# Side-chain changes in a minibinder against a LAGLIDADG domain protein

The target was a homing endonuclease LAGLIDADG domain-containing protein from Bacillaceae.

Target sequence, possibly a single domain: MDIQQASRLLNVAGKQTSYQNNCIKEKVDLYENYYQLEKDRDKWKYGLFMVERQNNPYFKVQKEFDKETEGAKYFFLDRLSSFYFSTKIKPFMNSHSELDIGGSNFDENKLYKAMSILSIPSSLLVTSKSKIKNRAIMITNEDATNSIVSLVDNSGNIIKSTIPISKQRALLIAFKKVYMLYLFENEVTKLMQSENIQGDFSDNDINIFLS

Starting binder sequence: SEAAVNKLVAELEKAKTDAEFEKAMEGPDFFDEKEVRQVKSKLVAKHPELEKKYDKTHEKLKF

Every structure and binding outcome here was predicted, with no affinity measurement behind it.

## The binder's C-terminal end

The first variant, p.Phe63Glu, was a poorer predicted binder. Binder Phe63 had rested against a target patch including Val149, Leu151, Thr162 and Lys177, whereas the glutamate variant could not be placed confidently. A carboxylate may have suited this partly nonpolar surface badly.

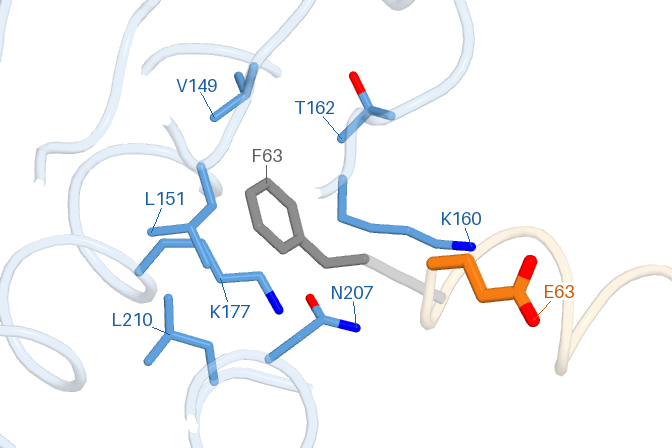
The p.Phe63Glu variant is laid onto the earlier pose near target Val149, Leu151 and Lys177, with the old side chain gray, the new one orange and target residues blue. Each close-up shows one of several predicted models, with close polar atoms joined by dashes; only those that persist from model to model count as bonds in the text.

With p.Phe63Tyr, computed binding went up sharply, and this became the working design. Tyrosine kept only target Thr162 and Lys177 as partners. Binder Lys60 and Leu61 left target Ile163, while Leu61 gained a backbone hydrogen bond to target Arg169. That bond may have helped, but the contacts did not readily explain so large a gain.

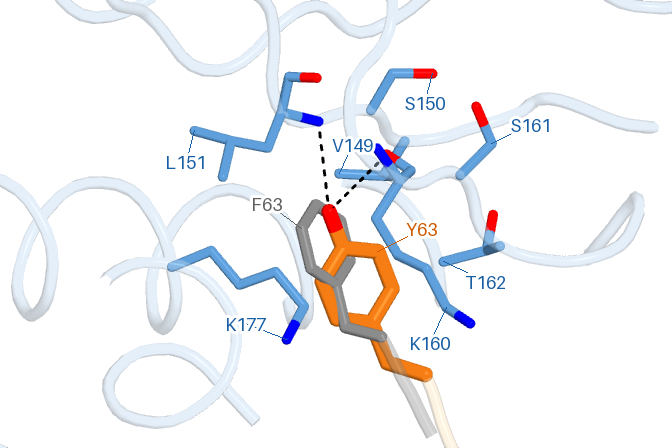
The p.Phe63Tyr change is shown with target Val149, Leu151, Thr162 and Lys177.

Combining p.Pro28Leu, p.Glu33Asp and p.Tyr63Phe gave a far better predicted binder, and all three changes were carried forward. The restored Phe63 again lay against target Val149 and Leu151, while binder Leu28, like the proline, had no lasting target contact. Binder Asp33 kept the salt bridge to target Arg79 and hydrogen bond to Ser82, but no longer sat close to the negative target Glu26. Less repulsion, or a steadier second helix without proline, could have contributed; neither change was tested alone.

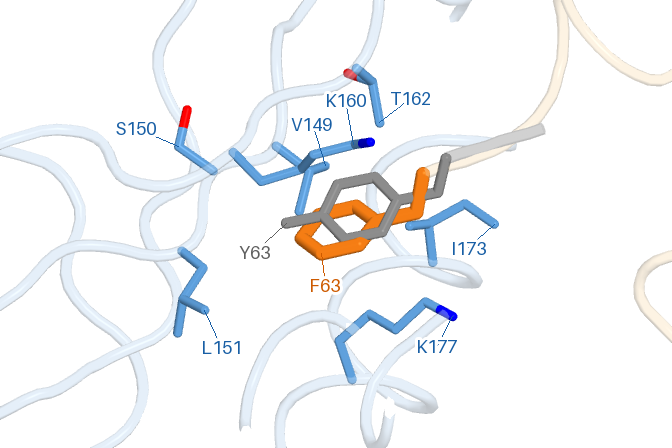
The p.Tyr63Phe change appears among target Val149, Leu151, Thr162 and Lys177.

Computed binding held about level with p.Leu61Gln, which was not kept. Glutamine gave up leucine's packing against target Arg169 but preserved the backbone hydrogen bond to it, suggesting that the packing mattered little.

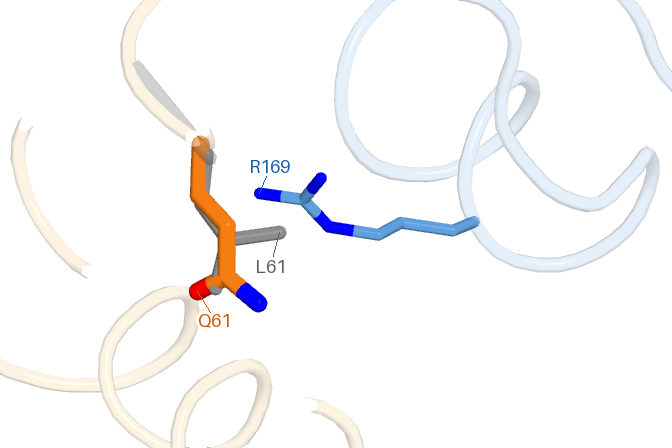
The p.Leu61Gln change is shown beside target Arg169.

## Around target Ile163 and Arg169

The p.Glu26Trp variant was a much poorer predicted binder than the working design. Binder Glu26 had leaned on target Arg169, whereas tryptophan lay against target Thr162, Ile165 and Ile173. Binder Leu61 stopped packing against Arg169, and binder Lys34 lost its salt bridge to target Glu32. Accommodating the bulky ring probably cost more than its nonpolar contacts returned.

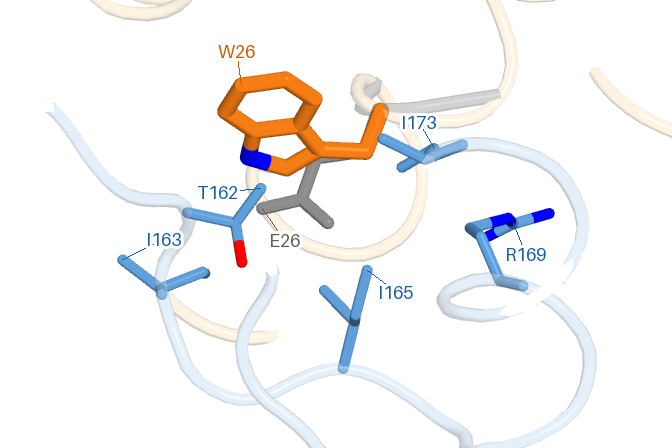
For p.Glu26Trp, the old binder is laid onto the new pose near target Thr162, Ile165, Arg169 and Ile173.

The p.Lys60Leu change made little difference to computed binding, so lysine stayed. Both side chains touched target Ile163, a contact that apparently did not depend on charge.

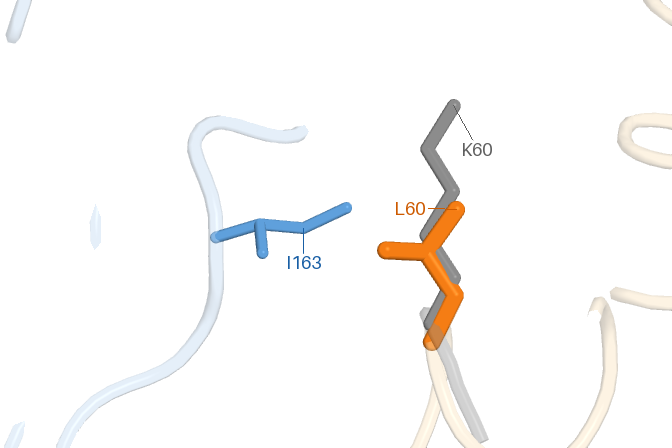
The p.Lys60Leu change appears next to target Ile163.

Together, p.Glu26Ser, p.Phe31Asp and p.Leu61Met sent computed binding steeply down. Binder Phe31 had only grazed target Phe85, but in a shifted pose Asp31 packed against it and formed salt bridges with target Lys176 and Lys177. Binder Ser26 gained a backbone hydrogen bond to target Arg169, while Met61 lost leucine's hold on that residue. Binder Asp29 switched its salt bridge from Arg169 to Lys176 and left target Leu172. The new charge pairs seemingly could not replace the earlier arrangement, though no single change could be blamed.

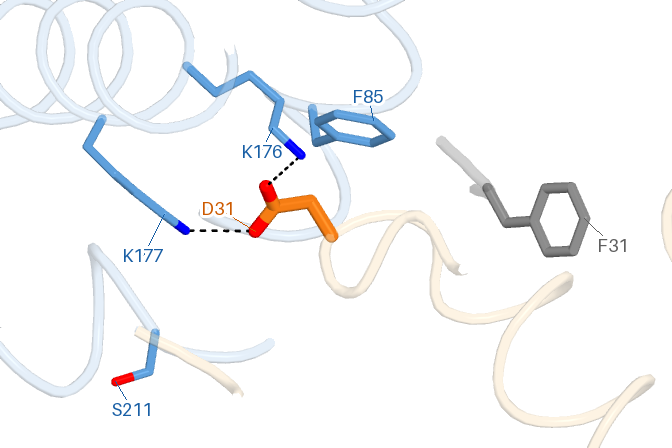
For p.Phe31Asp, the old binder is laid onto the new pose near target Phe85, Lys176 and Lys177.

Computed binding went up with p.Phe63Lys, which joined the working design. Lysine left phenylalanine's patch to lie against target Ile163, and their backbones formed a hydrogen bond. Elsewhere, binder Phe30 lost contact with target Met93. The flexible lysine may have let the chain end settle into this backbone pairing; it made no salt bridge.

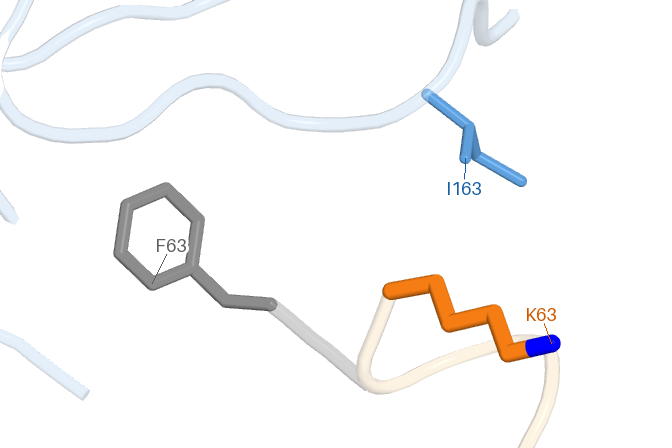
For p.Phe63Lys, the old binder is laid onto the new pose beside target Ile163.

A variant carrying p.Asp29Ser, p.Leu61Gln and p.Lys63Asp was a far poorer predicted binder. Binder Ser29 offered target Arg169 a hydrogen bond in place of a salt bridge and no longer reached target Leu172. Binder Gln61 only brushed Arg169, and Asp63 lost the backbone pairing with target Ile163. Since glutamine had earlier been tolerated alone, the other changes were the likelier causes.

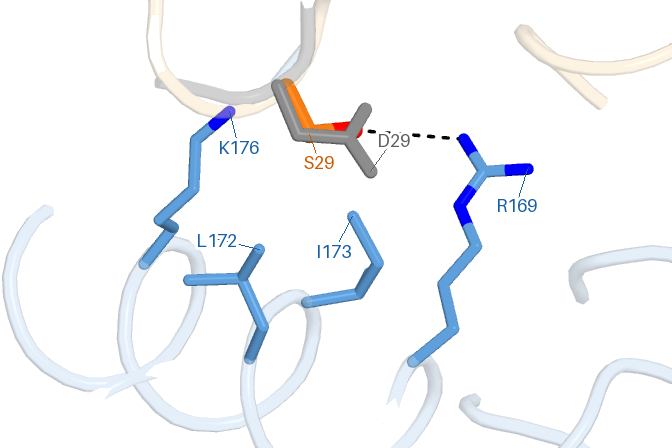
The p.Asp29Ser change is shown with target Arg169, Leu172, Ile173 and Lys176.

## The surface between target Leu172 and Lys90

With p.Phe30Val, computed binding was essentially unchanged, and phenylalanine was retained. Its ring had rested on target Gly102 and Leu172, while valine only skimmed target Phe85, Lys90, Met93 and Leu172. A smaller nonpolar side chain appeared sufficient here.

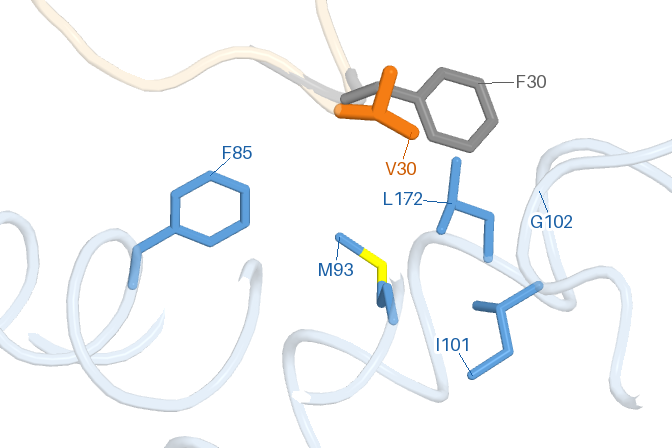
The p.Phe30Val change appears among target Phe85, Met93, Gly102 and Leu172.

Introducing p.Phe30Asn, p.Glu35Asp and p.Leu61Lys brought computed binding far down. The old binder residues had engaged target Leu172, Lys90 and Arg169, respectively, but the variant had no reliable pose for comparison. A polar amide on a nonpolar surface, a shorter acid, or a positive charge beside arginine could each have hurt.

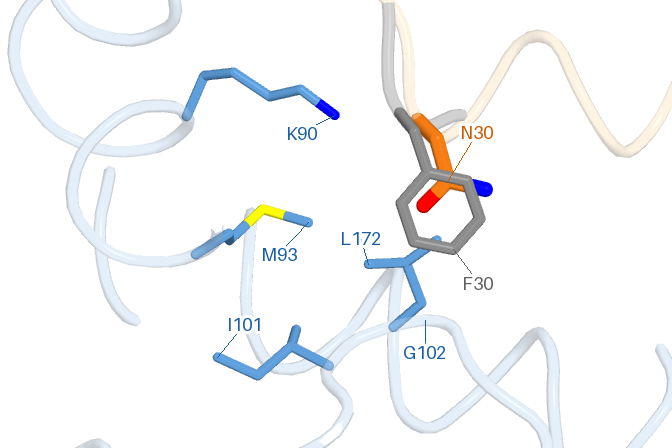
The p.Phe30Asn change is shown near target Lys90, Met93, Gly102 and Leu172.

The combination of p.Glu26Lys, p.Asp29Thr and p.Phe30Ile made a much poorer predicted binder. Binder Lys26 still touched target Arg169, and Ile30 lay against target Met93 and Leu172. However, binder Thr29 exchanged the Arg169 salt bridge for a hydrogen bond, and Leu61 lost that arginine altogether. Removing negative charge around it was a plausible cause, although the changes were not separated.

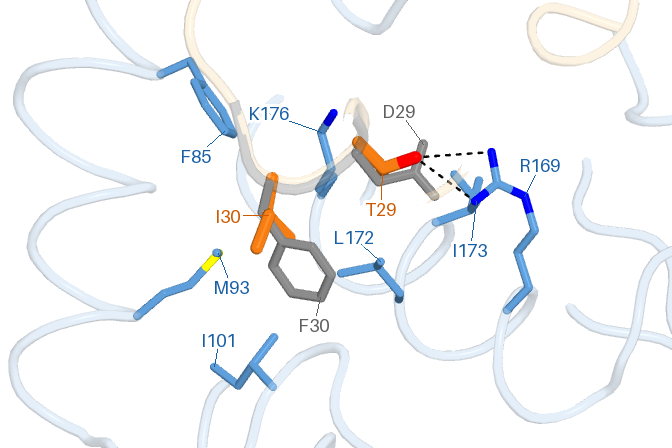
The p.Asp29Thr and p.Phe30Ile changes appear with target Met93, Arg169, Leu172 and Lys176.

On its own, p.Asp32Trp drove computed binding sharply down. Binder Asp32, in the loop between the second and third helices, had packed against target Phe85 and formed a salt bridge with target Lys90. The tryptophan variant could not be positioned with confidence, perhaps because of the lost charge, the added bulk or both.

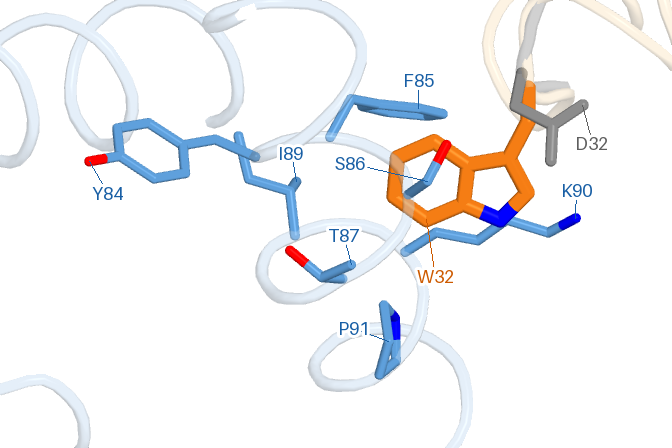
The p.Asp32Trp variant is laid onto the earlier pose near target Phe85, Ser86 and Lys90.

## The binder's fourth and second helices

The p.Lys60Glu variant was a comparable predicted binder and was not adopted. Either side chain made only glancing contact with target Ile163, which probably explained why reversing the charge mattered so little.

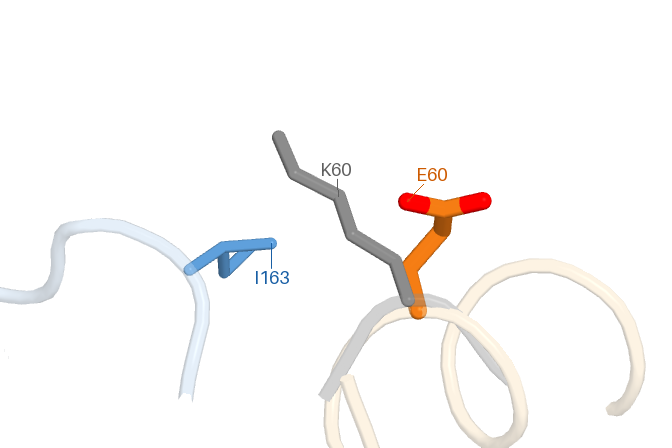
The p.Lys60Glu change is shown beside target Ile163.

With p.Glu26Leu, p.Asp29Trp and p.Phe31Tyr, computed binding went down greatly. The pose moved, placing binder Leu26 against target Ile163, Ile165 and Ile173, and binder Trp29 against target Ile173, Lys177 and Ser211. Binder Tyr31, like phenylalanine, hardly met target Phe85. Target Arg169 lost both its salt bridge to binder position 29 and its contacts with Leu61, and the added nonpolar packing apparently did not compensate.

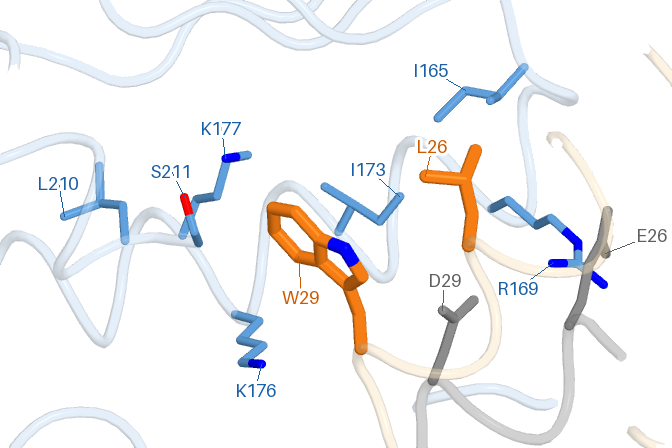
The p.Asp29Trp and p.Glu26Leu changes appear with target Ile165, Arg169, Ile173 and Lys177.

## The interface as a whole

The best design carried p.Pro28Leu, p.Glu33Asp and p.Phe63Lys. It was a far better predicted binder than the starting design, with a confidently modelled interface.

Final binder sequence: SEAAVNKLVAELEKAKTDAEFEKAMEGLDFFDDKEVRQVKSKLVAKHPELEKKYDKTHEKLKK

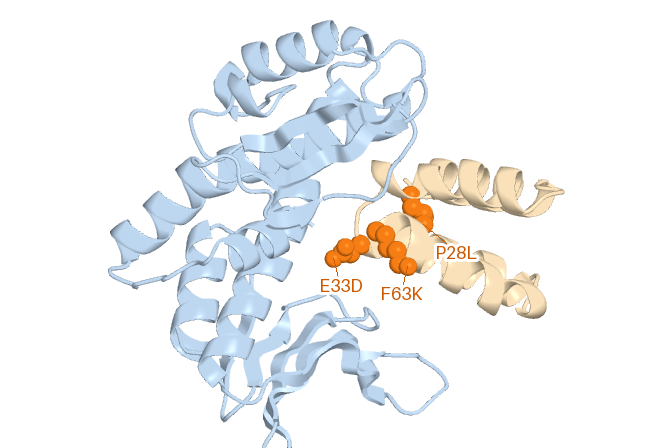
The whole final complex shows the target in pale blue and the binder in pale orange, with side chains that differ from the start as orange spheres.

The predictions favored acidic binder residues facing the target's basic ones: Asp29 with Arg169, Asp32 and Glu35 with Lys90, and the short Asp33 with Arg79. Binder Glu26 and Leu61 also met target Arg169, while binder Lys34 paired with target Glu32 and binder Arg37 rested on target Leu48.

On the binder, the preferred design had a nonpolar residue at position 30, where valine also served, leucine at 28 without steady target contact, and lysine at 63, pairing backbones with target Ile163. Position 60 tolerated either charge or a nonpolar side chain, and 61 accepted glutamine. The predictions argued against an acid at 63, tryptophan at 26 or 32, and combinations that gave up the salt bridge between binder Asp29 and target Arg169, even when they added contacts elsewhere.